# Side-chain requirements of a minibinder against a viral NUDIX hydrolase

The surface covered by the binder spans an acidic loop and the helix that follows it, a largely hydrophobic patch of strands with its neighbouring loops, and the target's N-terminus. It belongs to a NUDIX hydrolase protein from unclassified Caudoviricetes, which the 94-residue minibinder meets mainly through its second and third helices. All structures and binding outcomes described here are computed, and none is measured experimentally.

Target sequence: MTKVAVAGVIVKDGRHVLLGKRIGGIIDGYYVLPGGKLEDEESLKECLIRETLEETHLELKNISTNIAYREPDIKGFRFLMIYFRADVVDADALVNSEPDKCEGWGWYDIHDLPSPCWDLDPIKQFYPSALIKKKAI

Starting binder: MKKKDLEELIEELEKISKYADLKVSYKDKKLELILDKDGEKYKLILNEKEIKEFYKLYKKLKKDFEEDGNNNIYENMAAVISAFVKEENKKKKQ

Computed backbone of the complex, before any changes:
């Protein structure tokens, strides 16, 4: 069966999205949203909450009722990616809990996202005005 | 898989199919899903074991989307299920 993964477009101040630079695997060096593989004993939102807490120590609120999705083309294994938008209870509680998998988490202006960004398209599904950082003129 | 759970799944998939170009049929202990999207048809046939796995996914989707109490529950489920049918069809053809 096709495997499912869940990730969150987590925003503070209505403007800054949580991204971390991935270490290892096919997407090494990409900025990614927090998330992970769906486990047997949890719902999609439970998966998002668990993975976000494990990776960042952040607690979520206002998890969206609508979703975005993406069919990433990962060699030898295909994930159906499901995305929720969420707010954070306390953005200052951010911790990089898995430093062997992520160089660090940061809050990035939705209109000035870091490059390369693996999850740009799902971010745009919630925030159509989202943009990758522009070069200085 | 319990007969009641299978009947629930089929009945709900028929409701979900109204929000996507998805045809649902059950015959000879196999569930057939035909998705028509972007000018292409994706046929998925699930055996009894695969139906049990699919039912688990459906229950997770229903739990989350019903708890929100919003009126787009079936639209969300249709989007996820359509994407699943498309991906599973591609995977089985490889």

Each mutant is built on, and compared with, the best design so far, called the reference. Substitutions are always in the binder.

## 1. A83K

Binder Ala83, in helix 3, rests against target Tyr69 and Leu80. With lysine here, the design is predicted to bind far worse. No reliable bound arrangement emerges, probably because a long, charged side chain cannot fit where the helix lies close to hydrophobic strands.

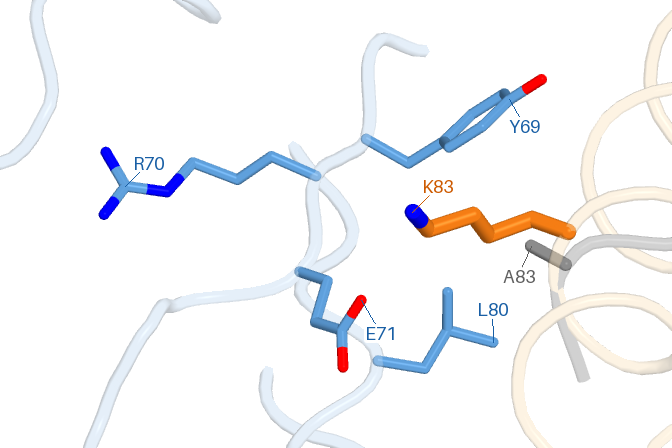
A83K, with the old side chain in gray, the new one in orange, and target Tyr69, Arg70, Glu71 and Leu80 in blue. Each close-up shows one of several predicted models, with close polar atoms joined by dashes; the text goes by what most predictions agree on, which may be fewer bonds.

## 2. E87V

Binder Glu87, in helix 3, forms a salt bridge with target Arg78 but also lies against the like-charged Glu71. Valine is predicted to be advantageous, and this mutant becomes the reference. Val87 touches target Thr2 and Glu71, suggesting that relief of repulsion and compact packing outweigh the lost salt bridge.

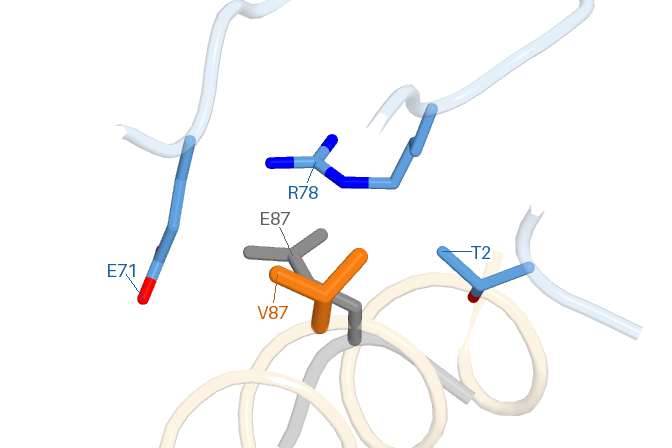
E87V beside target Thr2, Glu71 and Arg78.

## 3. D64E

Binder Asp64, in helix 2, hydrogen-bonds to target Ser43 and to the backbone of Leu44 and Lys45, where a helix begins. Glutamate is predicted to destabilize the complex severely. The binder cannot be placed with confidence. Since the charge is unchanged, the extra methylene probably spoils the carboxylate's fit as a cap on that helix.

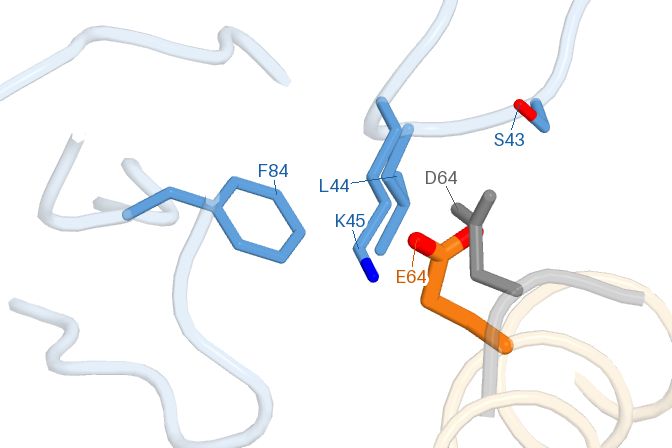
D64E with target Ser43, Leu44 and Lys45.

## 4. D5E + V87K

Binder Asp5, in helix 1, has no persistent target contact, while Val87 touches target Thr2 and Glu71. The predicted effect of the pair is negative. Lys87 adds contact with target Arg78 and hydrogen bonds to the backbone of Pro72 and Phe77, but binder Val80 and Phe84 lose some hydrophobic packing, and Lys90 loses its salt bridge to target Glu71. These losses may dominate, although the substitutions are not tested separately.

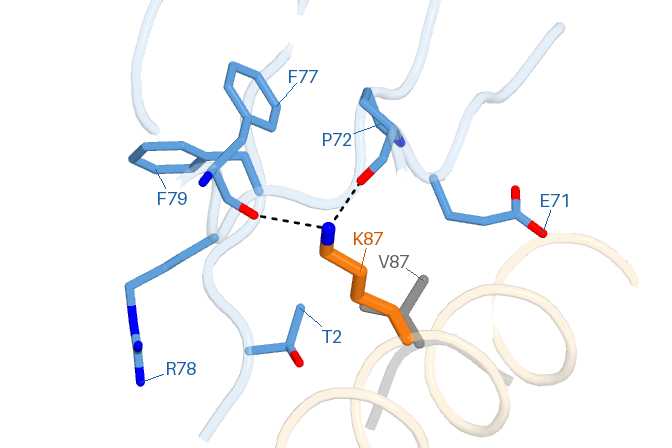
V87K among target Thr2, Glu71, Pro72, Phe77 and Arg78.

## 5. E12N

Binder Glu12 sits in helix 1, away from the interface. The asparagine mutant is predicted to bind better and is carried forward. Asn12 makes no lasting target contact either, so the contacts do not explain the gain.

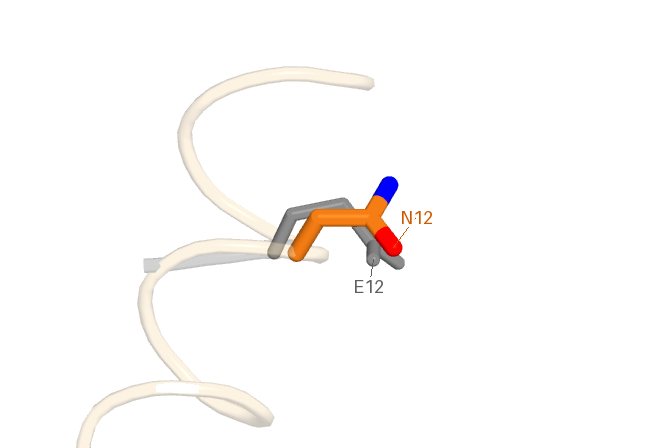
E12N, with no target residue near enough to be drawn.

## 6. L46R + K63G

Binder Leu46, in strand 3, grazes target Met1, and Lys63, in helix 2, pairs with target Glu46. Together the substitutions are predicted to be highly damaging. No dependable model of the complex results. Glycine removes the salt bridge and may weaken the helix, while arginine may disturb packing around the strand, but neither can be singled out.

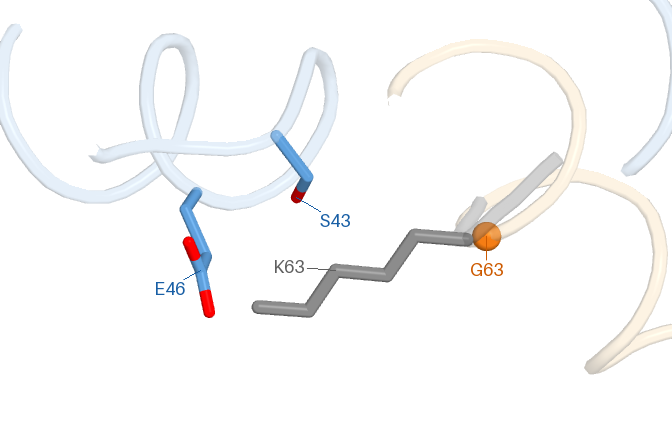
K63G near target Ser43 and Glu46.

## 7. A83G

Glycine removes the methyl group that binder Ala83 places against target Tyr69 and Leu80. The modelled interface deteriorates. Gly83 only brushes these residues, and binder Val80 loses contact with target Ile67. Despite some new contacts nearby, a small cavity and a more flexible helix are plausible costs.

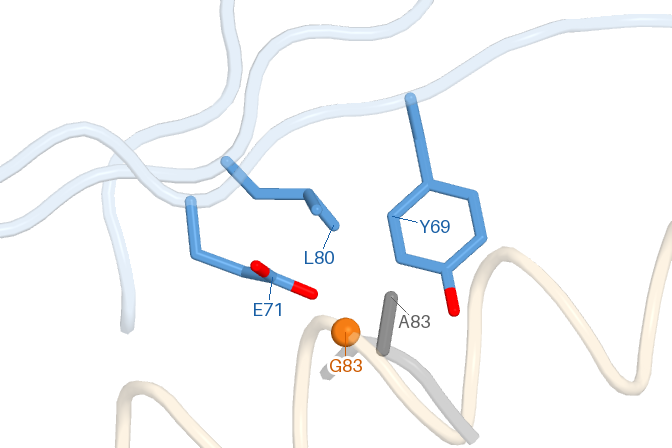
A83G with target Tyr69, Glu71 and Leu80.

## 8. N76T + K92R

In binder helix 3, Asn76 hydrogen-bonds to the backbone of target Thr65, whereas Lys92 has no regular partner on the target. The pair is predicted to stabilize the complex, and both substitutions join the reference. Thr76 keeps the hydrogen bond and, along with binder Ala79, gains contact with target Ile67; Arg92 just reaches target Met1. Fuller coverage of Ile67 may outweigh contacts lost elsewhere, though neither substitution's share is isolated.

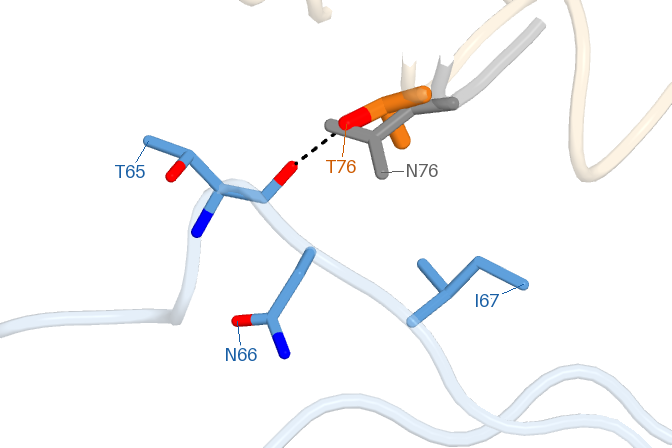
N76T beside target Thr65, Asn66 and Ile67.

## 9. D64E

In the updated reference, binder Asp64 still nestles against target Ser43, Leu44 and Lys45 and hydrogen-bonds to them. Glutamate is again predicted to make binding far worse. This time it retains the backbone bonds and forms a salt bridge with target Lys45, but loses the bond to Ser43, which also loses packing from binder Lys60 and Lys63. The longer side chain seems to disrupt a closely fitted network.

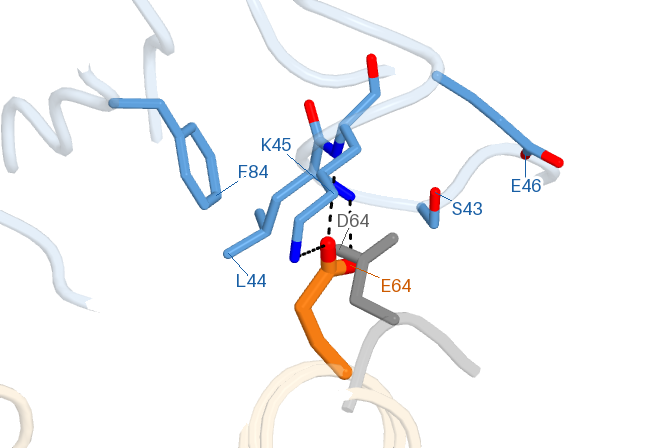
D64E alongside target Ser43, Leu44, Lys45 and Glu46.

## 10. K60R

Binder Lys60, in helix 2, touches target Leu38, Asp40 and Ser43 and hydrogen-bonds to the backbone of Glu39, Asp40 and Glu42. The arginine mutant is predicted to bind worse. Only the Leu38 contact and the Glu39 bond survive, suggesting that the loop's carbonyls suit a compact ammonium group better than a broad, flat guanidinium.

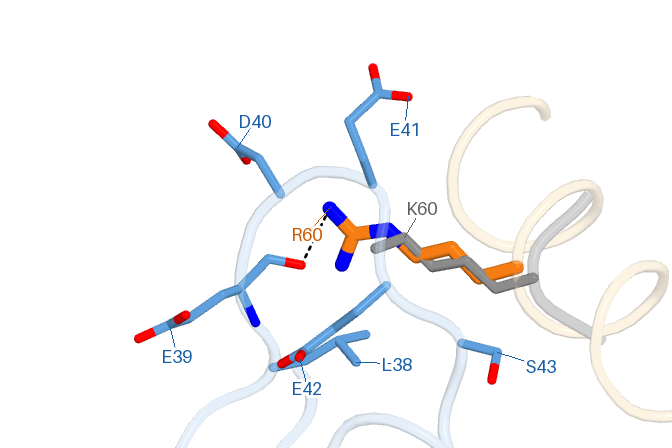
K60R at the target loop from Leu38 to Ser43.

## 11. K60H

Histidine replaces the same lysine, which is bonded to the backbone of the target's acidic loop. The predicted effect is strongly negative. His60 touches target Leu38 and Asp40 but hydrogen-bonds only to the Glu42 backbone. A short, mostly neutral ring probably lacks the reach and charge that this site favors.

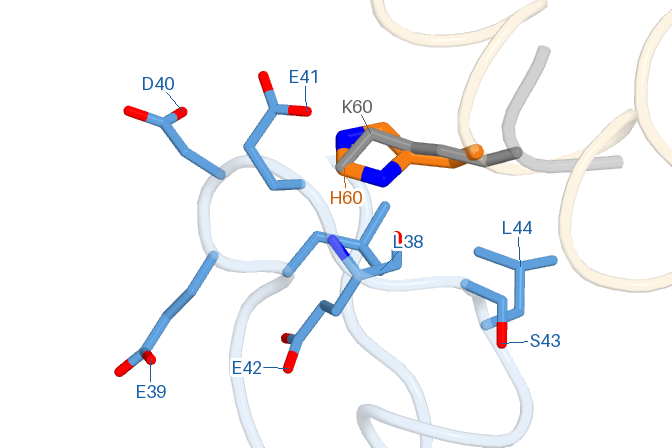
K60H with target residues Leu38 through Leu44.

## 12. F84G

The ring of binder Phe84, in helix 3, lies against target Met1, Thr2 and Leu80. Its removal is predicted to destabilize the complex greatly. The binder's position becomes uncertain, plausibly because glycine leaves a hydrophobic gap and also loosens the helix.

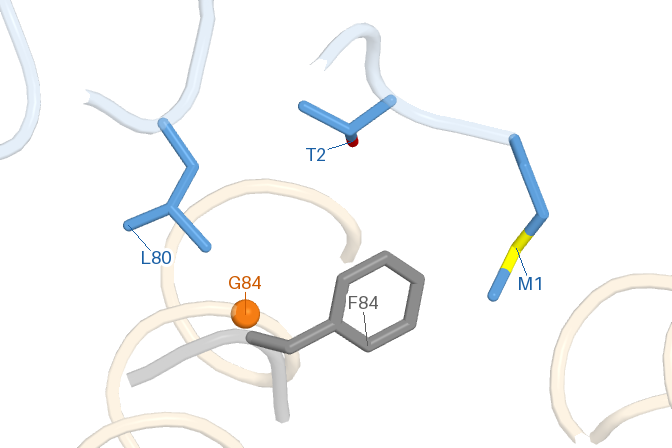
F84G next to target Met1, Thr2 and Leu80.

## 13. K60R + K63D

Binder Lys60 engages the target's acidic loop, while Lys63 touches target Ser43 and forms a salt bridge with Glu46. The modelled interface deteriorates sharply. Arg60 pairs with target Asp40, but Asp63 has no sustained contact. Because K60R alone costs less on the same reference, K63D probably adds to the loss by turning attraction to this acidic surface into repulsion.

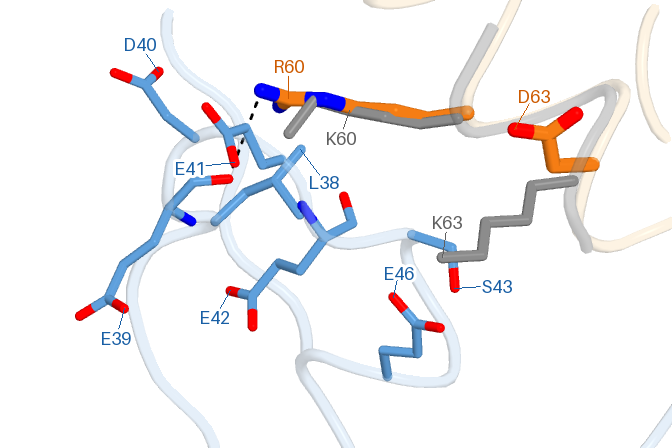
K60R + K63D with target Leu38 through Ser43 and Glu46.

## 14. E53N

Binder Glu53, in helix 2, leans on target Met1. Asparagine is predicted to be damaging. It still touches Met1, so the contacts offer no clear explanation.

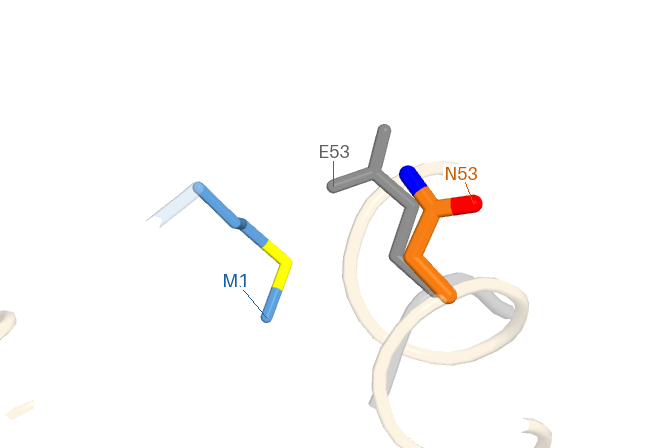
E53N beside target Met1.

## 15. E88S

Binder Glu88, in helix 3, contacts target Met1 and hydrogen-bonds to the backbone and side chain of Thr2. The serine mutant is predicted to bind much worse. Ser88 retains only the side-chain bond and is probably too short to hold the target's N-terminus as glutamate does.

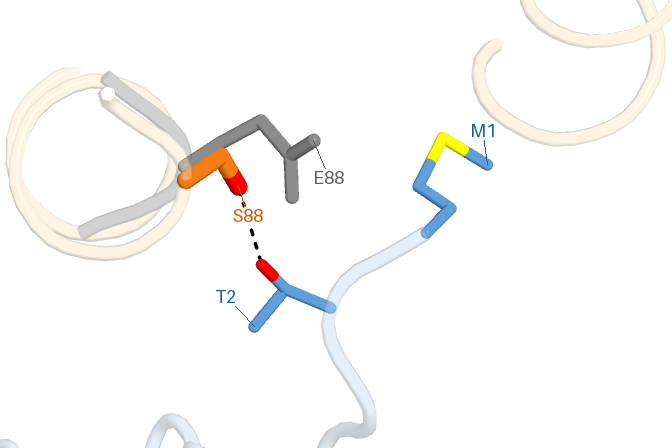
E88S with target Met1 and Thr2.

## 16. F84Y + V87K

Binder Phe84 meets target Met1, Thr2 and Leu80, while Val87 meets target Thr2, Glu71 and Pro72. This combination is predicted to destabilize the complex. Tyr84 and Lys87 add hydrogen bonds to the target backbone at Thr2 and Pro72, respectively, but binder Ala79 parts from target Ile67. The new bonds may not repay the cost of removing water from polar groups. Both mutants containing V87K fall behind their references, though it is never tested alone.

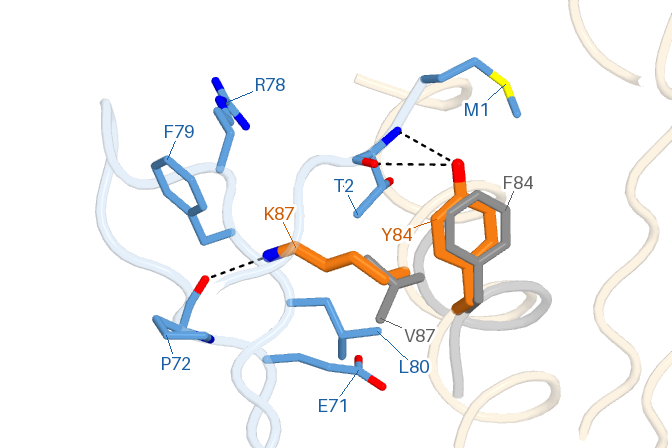
F84Y + V87K among target Met1, Thr2, Glu71, Pro72, Arg78 and Leu80.

## 17. A83V

Valine enlarges the side chain that binder Ala83 presents to target Tyr69 and Leu80. The predicted effect is negative. Those contacts persist, but binder Ala79 loses target Ile67, and Lys60 loses its bond to target Glu42. The branched side chain may shift the way the binder sits.

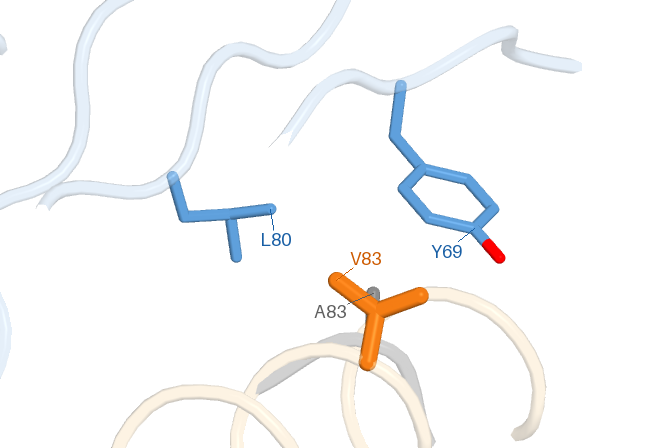
A83V against target Tyr69 and Leu80.

## The best design and what the target favors

The best design is mutant 8, which carries E12N + N76T + E87V + K92R. It is predicted to bind far better than the starting binder, and its interface is modelled with confidence.

Final binder: MKKKDLEELIENLEKISKYADLKVSYKDKKLELILDKDGEKYKLILNEKEIKEFYKLYKKLKKDFEEDGNNNIYETMAAVISAFVKVENKKRKQ

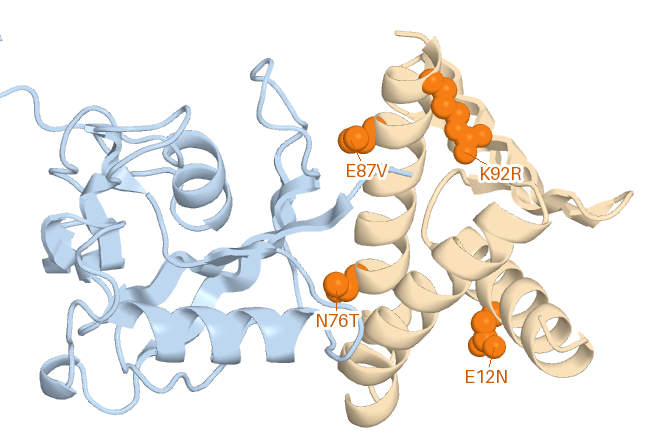
The final complex, with the target in pale blue, the binder in pale orange, and side chains that differ from the start as orange spheres.

On binder helix 2, the predictions favor precisely sized charged residues: Lys60 for the backbone of the target's acidic loop, Lys63 for target Glu46, and Asp64 for the start of the target helix. Even the charge-conserving K60R and D64E are disfavored. Glutamate is preferred to asparagine at binder position 53, and the reverse at 12, for reasons the contacts do not reveal.

On binder helix 3, they favor close packing. Alanine suits position 83 better than glycine, valine or lysine, Phe84 links the target's N-terminus to its strands, and Glu88 has the reach to bond to the backbone of target Thr2. A compact, neutral Val87 is favored beside target Glu71, and Thr76, tested only together with Arg92, covers target Ile67. The predictions argue against glycine at these packing sites, acidic side chains facing target Glu46 or Glu71, and longer side chains that gain polar contacts at the expense of the existing fit.